Fitting an antibody to the helices of AriR

How does an antibody grip a surface where greasy side chains lie among charges of both signs? That is the problem posed by this largely helical site on the two-component-system connector protein AriR. Covering hydrocarbon is favorable, but burying a charge without a partner is costly.

The target sequence is: MTQITLHKSEIYATLPNTALTAYFRNAGDMLADEAVLLGAVIRSILATDGHLTNKAIIQRLIEAIESTDDVVTIDIVRKTLEIVVDHTTDDI

Our starting antibody Fv is: VH: QVQLVQSGAEVKKPGASVKVSCKASGYTFTFNVINWVRQAPRQGLEWMGMIEPKSGNTRYAQKFKDRVTMTRDTSTSTVYMELSSLRSEDTAVYYCARELLTAFGLIFDYWGQGTLVTVSS VL: DIVMTQTPLSLSVTPGQPASISCRSSESLVILGGNPLLYWYLHKPGQPPQLLIYLVSYRYSGVPDRFSGSGSGTDFTLKISRVEAEDVGVYYCMQWEQEEITFGGGTKVEIK

The two are predicted to dock like this:
């Protein structure tokens, strides 16, 4: 499996669906922290699974909230999770 | 409290294998990737690979890929690292480390106490 | 994989004096958000490695402000503004840009 190093613009292209891609592209710097976190999530998922799904992203974000006491991380993870869930259908 | 407790020191002859265990407690074992890092006198710190406990999926450093196997037992919350065809340069302290996702990327937040493996004739 | 080269191999420092450790990567480190996944660890005898700096320049929780990191591209530096007895150990840079994590060769810091 090939490791992927991602630039900010490339993360939007790797997202599982076009609604998420559009949301992050339109937000620009307003979601800078969420984009860094999401990039780390994407690297982690691709390293272990080799492919990316909305379900895998959501699962990693939930696991991250439960793994840390860092309130800054928790806040950013929660914001990212809300965005992903809001742009995901029930058939994920 | 999060803990990673490793098996005790081992003395091995060249050509043998060693299997080091790392037992996790204080968190949900399947939520975090476990990495293995060794400290060798002349090589310093070297990343050996990682295992995702949920799936059992592994990734190995190129240097070790032909000699290392990482496994886990979810019923005991334990990961294992086995290194075969041992050489004297494999004498090192072997550490397991928990991978944690933070707002600023991935870090190793908890480490095992280390397992000294000595390879001598 | 990315080779990390540290200099010097060792430092002997009078307490209270500054120290500077260099780390050079074989490839330019490029990350999401502009800051490379470049870390500094301190390894003290009898203890696991401890994280000092992440993302080039951010101090980990509990790390004194006498430690600072800087750099970009292929060239990175850890500085200790005033070396104290508790700072003795081997310092390593580490990159996590790809699946394969690599460390520098280490810099041993000792007190004169």
């Amino acid at each position: 499996m090939t490791q992927i190093t991602l630039h900010k613009s490339e993360i939007y292209a790797t997202l599982p669906n076009t609604a998420l891609t559009a949301y992050f592209r339109n937000a620009g710097d307003m979601l800078a922290d969420e984009a860094v976190l999401l990039g780390a999530v994407i690297r982690s998922i691709l390293a272990t699974d080799g492919h990316l799904t909305n379900k895998a992203i959501i699962q990693r974000l939930i696991e991250a909230i439960e793994s840390t006491d860092d309130v800054v991380t928790i806040d950013i993870v929660r914001k990212t999770l809300e965005i992903v869930v809001d742009h995901t259908t029930d058939d994920i | 409290q999060v803990q990673l407790v490793q098996s005790g020191a081992e003395v091995k002859k060249p050509g043998a294998s060693v299997k080091v265990s790392c037992k996790a407690s204080g968190y949900t074992f399947t939520f975090n990737v476990i990495n293995w890092v060794r400290q060798a006198p002349r090589q310093g710190l070297e990343w050996m690979g990682m295992i995702e406990p949920k799936s059992g999926n592994t990734r190995y450093a190129q240097k070790f890929k032909d000699r290392v196997t990482m496994t886990r037992d979810t019923s005991t919350s334990t990961v294992y690292m086995e290194l075969s065809s041992l050489r004297s340069e494999d004498t090192a302290v072997y550490y397991c480390a928990r991978e944690l996702l933070t707002a600023f990327g991935l870090i190793f937040d908890y480490w095992g106490q280390g397992t000294l493996v000595t390879v001598s004739s | 994989d990315i080779v990390m080269t540290q200099t010097p191999l060792s430092l002997s420092v009078t307490p209270g004096q500054p120290a500077s450790i260099s780390c050079r990567s074989s490839e330019s480190l490029v990350i999401l958000g502009g800051n490379p996944l470049l870390y500094w660890y301190l390894h003290k005898p009898g203890q696991p490695p401890q994280l000092l700096i992440y993302l080039v320049s951010y101090r980990y929780s509990g790390v004194p402000d006498r430690f600072s990191g800087s750099g970009s591209g292929t060239d990175f530096t850890l500085k200790i503004s005033r070396v104290e007895a508790e700072d003795v150990g081997v310092y390593y840079c580490m990159q996590w840009e790809q699946e394969e994590i690599t460390f520098g060769g280490g810099t041993k810091v000792e007190i004169k």

Every structure and outcome here comes from computed models, with nothing measured. Residues are numbered sequentially along each chain, without an antibody numbering scheme. Each trial modifies the reference, the best design so far, and its changes carry forward only if it becomes the new reference.

For binding to AriR, is the variant with heavy-chain Asn32 to Arg, heavy-chain Leu100 to Arg and light-chain Gly33 to Pro an upgrade or a downgrade?

Prediction: A large downgrade. In the reference, Asn32 hydrogen-bonds to target Ser67, while Leu100 rests against target Ser67 and Thr68. Two long cations may crowd that spot, but the variant has no reliable modelled pose to confirm this.

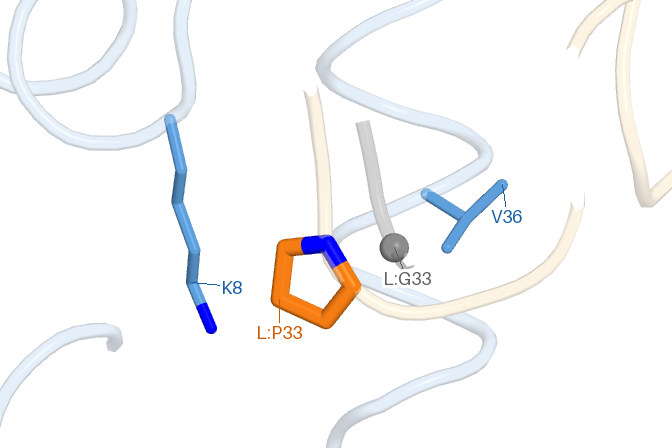
Light-chain Gly33 to Pro, with the old residue gray, the new orange, and target Lys8 and Val36 blue. Throughout, dashed lines are the polar contacts of just the one model drawn; the text counts only contacts that most of the models share.

Would heavy-chain Thr102 to Pro, with light-chain Glu97 to Arg and Glu99 to Tyr, be considered affinity-maturing?

Prediction: No, expected affinity erodes sharply. All three original residues only graze the target, Glu97 near target Arg43. Arginine there might be repelled, and proline might distort CDR-H3, though the new contacts cannot be established.

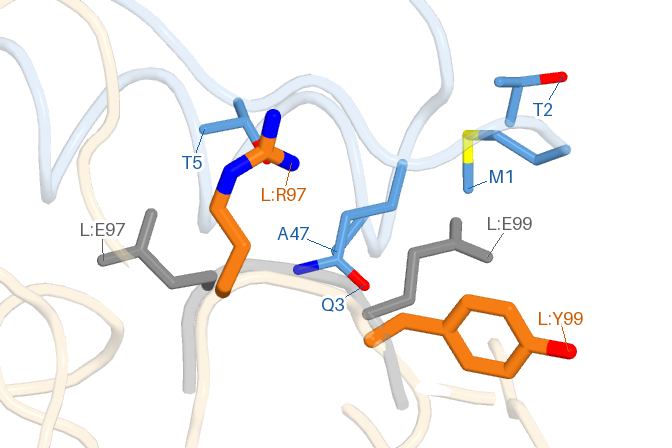
Light-chain Glu99 to Tyr and Glu97 to Arg, overlaid on the reference pose near target Thr2, Gln3, Thr5 and Ala47.

How would you rate heavy-chain Phe31 to Lys, with light-chain Leu37 to Thr and Glu99 to Asp: helps, hurts, or neutral?

Prediction: Hurts, badly. Phe31 in CDR-H1 lies against target Glu63 and Glu66. Lysine looks a natural partner for those acids, yet no convincing complex emerges. Perhaps a flat ring covers their carbon stems better, or perhaps the light-chain changes do the damage.

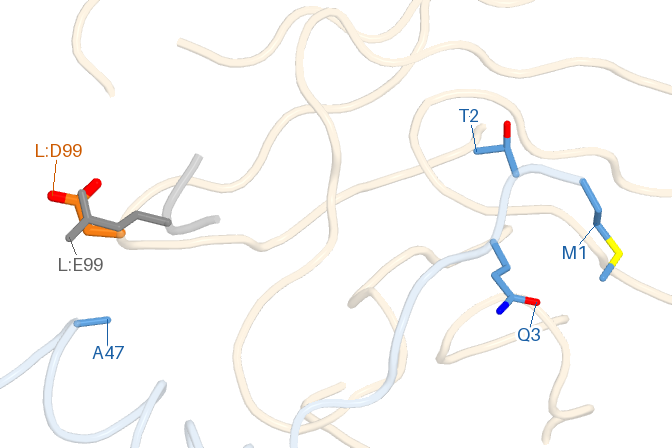
Light-chain Glu99 to Asp beside target Met1, Thr2, Gln3 and Ala47.

Is this binder improved by heavy-chain Leu101 to Met, with light-chain Val30 to Thr and Gly33 to Ser?

Prediction: It appears not; modelled binding worsens greatly. Leu101 in CDR-H3 occupies a hydrophobic patch of target Leu37, Ala40, Val41 and Ala64, and Val30 meets target His7. Methionine is more flexible and threonine more polar, which could loosen these fits, although the variant's placement is uncertain.

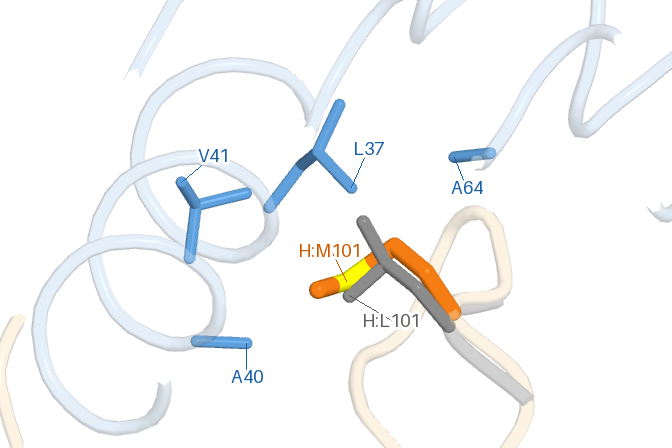
Heavy-chain Leu101 to Met among target Leu37, Ala40, Val41 and Ala64.

What is your verdict on heavy-chain Phe31 to Ile, Asn57 to Phe and Gly105 to Ile: a help, a hindrance, or neither?

Prediction: A major hindrance. Phenylalanine cannot make the hydrogen bond that Asn57 offers the backbone of target Thr48. The ring at position 31 also goes, and bulk arrives where Gly105 skims target Ala40. Without a dependable structure, each remains a suspect.

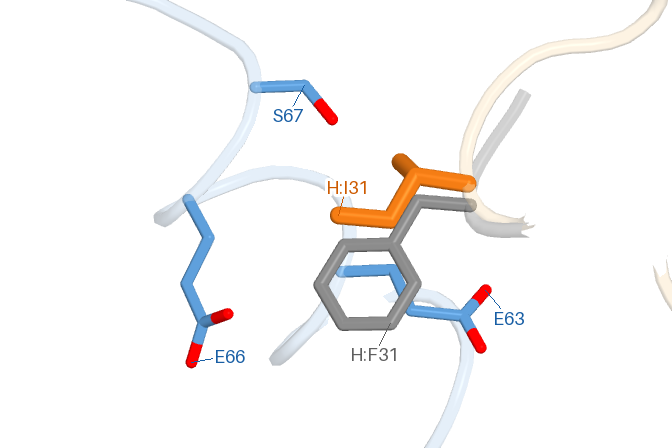
Heavy-chain Phe31 to Ile, overlaid on the reference pose beside target Glu63, Glu66 and Ser67.

How does heavy-chain Phe31 to His, with light-chain Leu32 to Asp and Leu37 to Gln, stack up against the reference?

Prediction: Behind it. Leu32 in CDR-L1 nestles against target His7, Lys8, Ile11 and Gly39. Aspartate would probably pay to shed water in that partly nonpolar setting, but where it settles is unresolved.

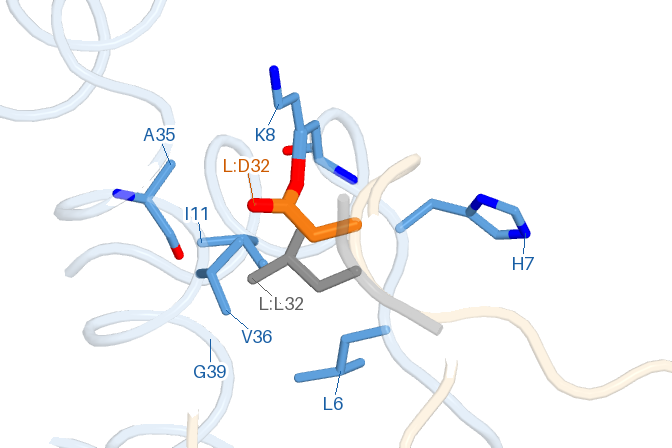
Light-chain Leu32 to Asp near target His7, Lys8, Ile11 and Gly39.

Is the variant with light-chain Glu97 to Gly and Gln98 to Val an upgrade or a downgrade?

Prediction: An upgrade. Where Glu97 only brushes the target, Gly97 hydrogen-bonds through its backbone to target Arg43. Position 98 trades packing against target Gln3 for light contact with target Arg43, Leu46 and Ala47. Light-chain Leu32 shifts too, leaving target Lys8 and Ile11 for Ala40. Smaller side chains may let CDR-L3 approach the helix more closely. Both changes enter the reference.

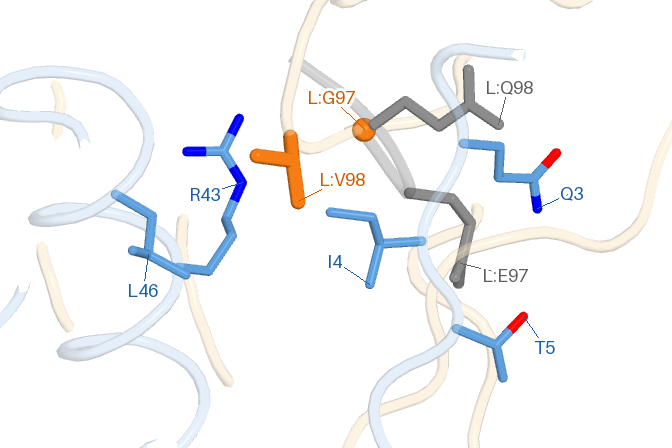
Light-chain Gln98 to Val and Glu97 to Gly with target Gln3, Arg43 and Leu46.

Would heavy-chain Glu52 to Phe, with light-chain Gly33 to His and Gly97 to Asn, count as affinity-maturing?

Prediction: No, computed affinity falls steeply. Glu52 in CDR-H2 forms a salt bridge with target Arg60, which phenylalanine cannot do, and asparagine may disturb Gly97's backbone bond to target Arg43. No trustworthy pose is available to check either idea.

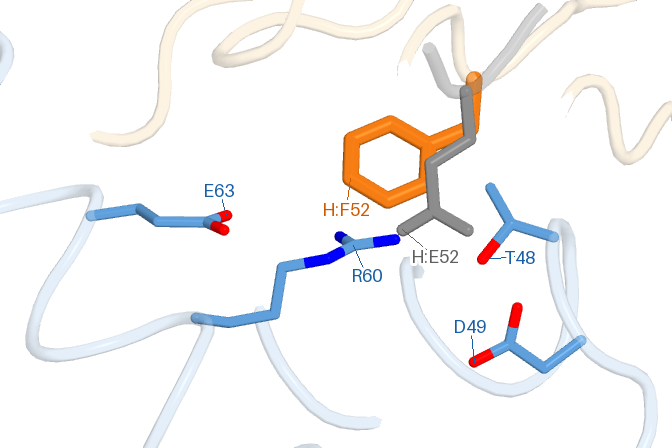
Heavy-chain Glu52 to Phe near target Thr48, Asp49, Arg60 and Glu63.

Rate heavy-chain Phe31 to Arg, with light-chain Gly97 to Tyr and Val98 to Tyr: helps, hurts, or neutral?

Prediction: Hurts, by a wide margin. Two large rings replace the compact pair beside target Arg43, while the ring against target Glu63 and Glu66 disappears. Crowding in CDR-L3 is plausible, though the complex is too uncertain to show it.

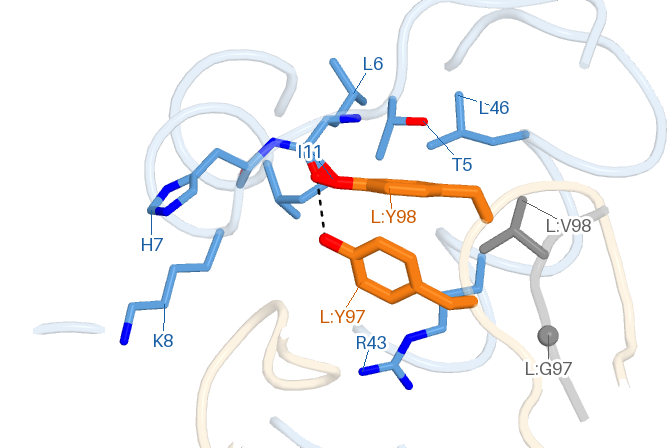
Light-chain Val98 to Tyr and Gly97 to Tyr near target Thr5, Ile11, Arg43 and Leu46.

Is the binder improved by heavy-chain Thr102 to Ser, with light-chain Trp96 to Glu and Val98 to Trp?

Prediction: It appears not; expected binding is far weaker. In the reference, Trp96 leans on target Arg43. Glutamate offers a complementary charge but gives up that broad surface, and position 98 again receives a bulky ring. Either could matter, and the new arrangement stays undefined.

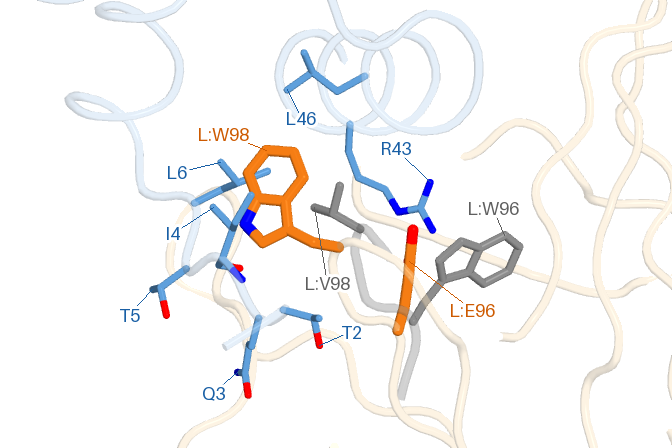
Light-chain Val98 to Trp and Trp96 to Glu, overlaid on the reference pose near target Gln3, Arg43 and Leu46.

Could you give a verdict on heavy-chain Glu52 to Arg and Leu100 to Tyr, with light-chain Ile31 to Leu: a help, a hindrance, or neither?

Prediction: Neither, really. Position 52 swaps its salt bridge with target Arg60 for one with target Glu63, leaving like charges close at Arg60. Tyr100 moves off target Ser67 onto Thr68 and hydrogen-bonds to target Asp69, while Leu31 stays peripheral. Elsewhere, heavy-chain Glu99 gains a bond to target Ser44, but heavy-chain Asn32 and Arg98 lose theirs to target Ser67. Gains and losses seem to cancel, and the reference stands.

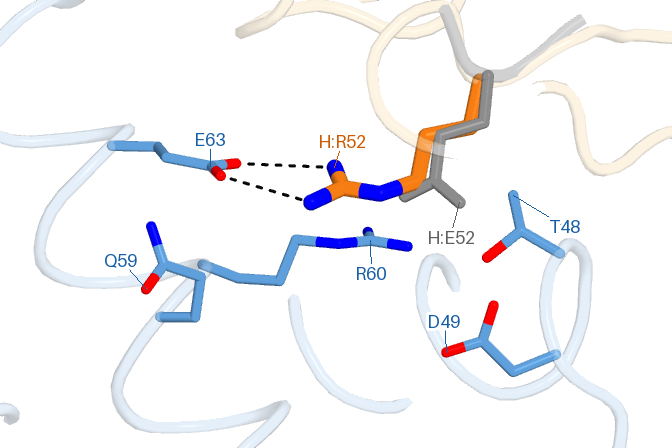
Heavy-chain Glu52 to Arg among target Thr48, Asp49, Arg60 and Glu63.

How does heavy-chain Phe31 to Arg and Asn57 to Lys, with light-chain Val30 to Leu, compare with the reference?

Prediction: Far behind it. In this reference, Asn57 hydrogen-bonds to target Asp49 and the Thr48 backbone, and Val30 sits against target Leu6. Lysine may be too long to reproduce those bonds, and Phe31's ring is removed again. The variant cannot be placed with confidence.

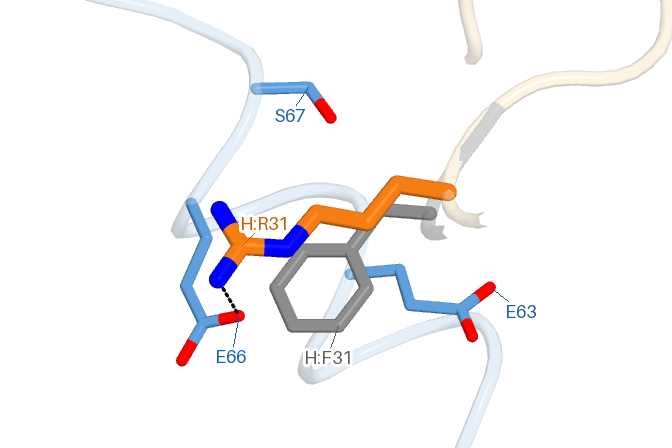
Heavy-chain Phe31 to Arg beside target Glu63, Glu66 and Ser67.

Is heavy-chain Phe31 to Arg and Asn57 to Lys, this time with light-chain Val30 to Glu, an upgrade or a downgrade?

Prediction: A severe downgrade, again without a settled pose. Hydrophobic and acidic replacements for the valine beside target Leu6 fare alike. That casts suspicion on the shared heavy-chain changes, although position 30 may simply need valine.

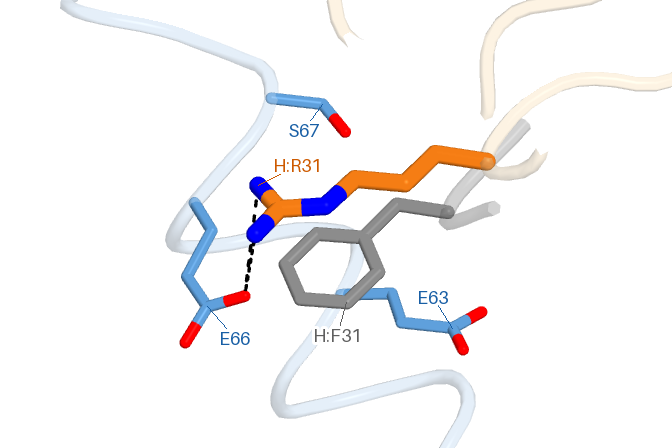
Heavy-chain Phe31 to Arg, shown with target Glu63, Glu66 and Ser67.

Would heavy-chain Thr102 to Val and Phe104 to Lys, with light-chain Leu29 to His, be considered affinity-maturing?

Prediction: Yes, modelled affinity matures. Phe104 has no lasting contact with the target, whereas Lys104 forms a salt bridge with target Asp33. Val102, like the threonine, just grazes target Leu37 and Thr73, and His29 comes within reach of target Thr5 and Arg43. Heavy-chain Glu99 also gains a hydrogen bond to target Ser44. The new charge pair is an appealing explanation, but no trial isolates it. All three changes join the reference.

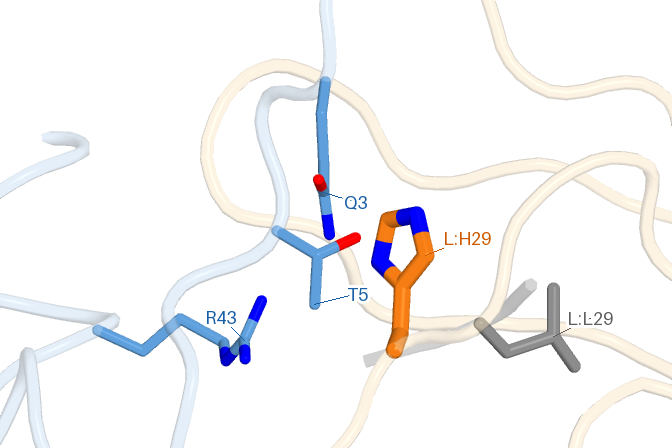
Light-chain Leu29 to His near target Gln3, Thr5 and Arg43.

How would you rate light-chain Ser28 to Phe, Gly33 to Trp and Leu37 to Pro: helps, hurts, or neutral?

Prediction: Helps. Gly33 scarcely reaches target Lys8 and Val36, but Trp33 spreads across target Lys8, Tyr12, Phe24, Ala35 and Val36 and hydrogen-bonds to Tyr12. An indole suits such a patch, pairing a broad nonpolar face with a donor NH. Phe28 only skims target Thr5, and Pro37 makes less contact with target Arg43 than the leucine does, so tryptophan is the likeliest contributor, though untested alone. The reference takes all three.

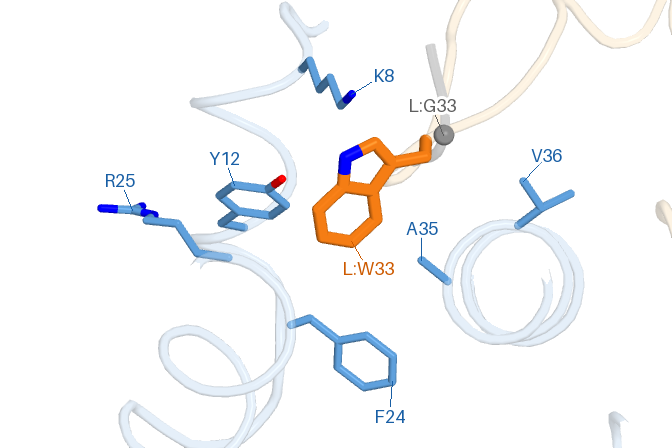
Light-chain Gly33 to Trp among target Lys8, Tyr12, Phe24, Ala35 and Val36.

Is this binder improved by heavy-chain Arg59 to His and Leu106 to Trp, with light-chain Glu99 to Ser?

Prediction: It appears not; computed binding worsens. Trp106 turns a glancing contact into packing against target Ala40 and Ser44, with a hydrogen bond to the Ala40 backbone. But His59 loses arginine's bonds to the backbone of target Leu46 and Ala47, and Ser99 drifts out of contact. Heavy-chain Met50 and Leu101 also lose their hold on target Ala47 and Val41, respectively. The losses apparently outweigh the gains, so the reference stays.

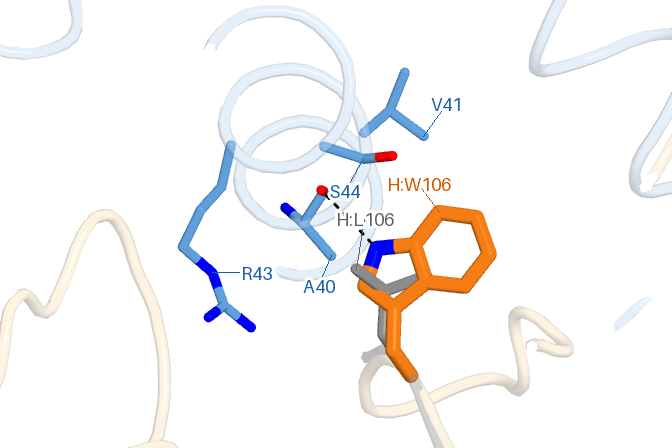
Heavy-chain Leu106 to Trp beside target Ala40, Val41, Arg43 and Ser44.

The best design overall is: VH: QVQLVQSGAEVKKPGASVKVSCKASGYTFTFNVINWVRQAPRQGLEWMGMIEPKSGNTRYAQKFKDRVTMTRDTSTSTVYMELSSLRSEDTAVYYCARELLVAKGLIFDYWGQGTLVTVSS VL: DIVMTQTPLSLSVTPGQPASISCRSSEFHVILWGNPPLYWYLHKPGQPPQLLIYLVSYRYSGVPDRFSGSGSGTDFTLKISRVEAEDVGVYYCMQWGVEEITFGGGTKVEIK

It carries heavy-chain Val102 and Lys104, with light-chain Phe28, His29, Trp33, Pro37, Gly97 and Val98. Its predicted binding is far better than that of the starting design, and its interface is modelled with moderate confidence.

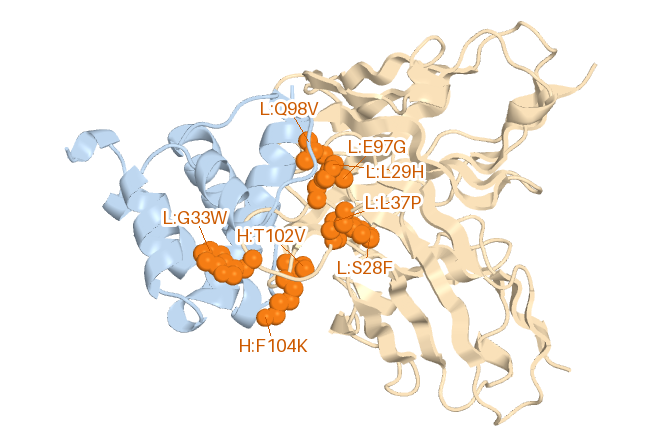
The whole final complex, with the target pale blue, the binder pale orange and side chains that differ from the start as orange spheres.

So what does AriR want from a binder? The predictions favor hydrophobic side chains on its nonpolar patches: heavy-chain Leu101 against target Leu37, Val41 and Ala64, light-chain Leu32 against target Ile11 and Gly39, and light-chain Trp33 by target Tyr12 and Phe24. Beside target Arg43, they favor compact residues at light-chain positions 97 and 98.

Around these, the favored design pairs charges, with heavy-chain Glu52, Lys54 and Lys104 meeting target Arg60, Glu63 and Asp33, respectively. It also keeps hydrogen-bonding side chains: heavy-chain Asn57 and Arg59 along the target backbone from Leu46 to Thr48, and heavy-chain Asn32 and Arg98 at target Ser67.

The predictions discourage replacing heavy-chain Phe31 or Asn57, even with cations that seem to match nearby acids. They also weigh against replacing light-chain Val30 or Glu99, putting acids at light-chain 32 or 96, and putting large rings at light-chain 97 or 98. Because every trial combines changes, each of these preferences remains an inference.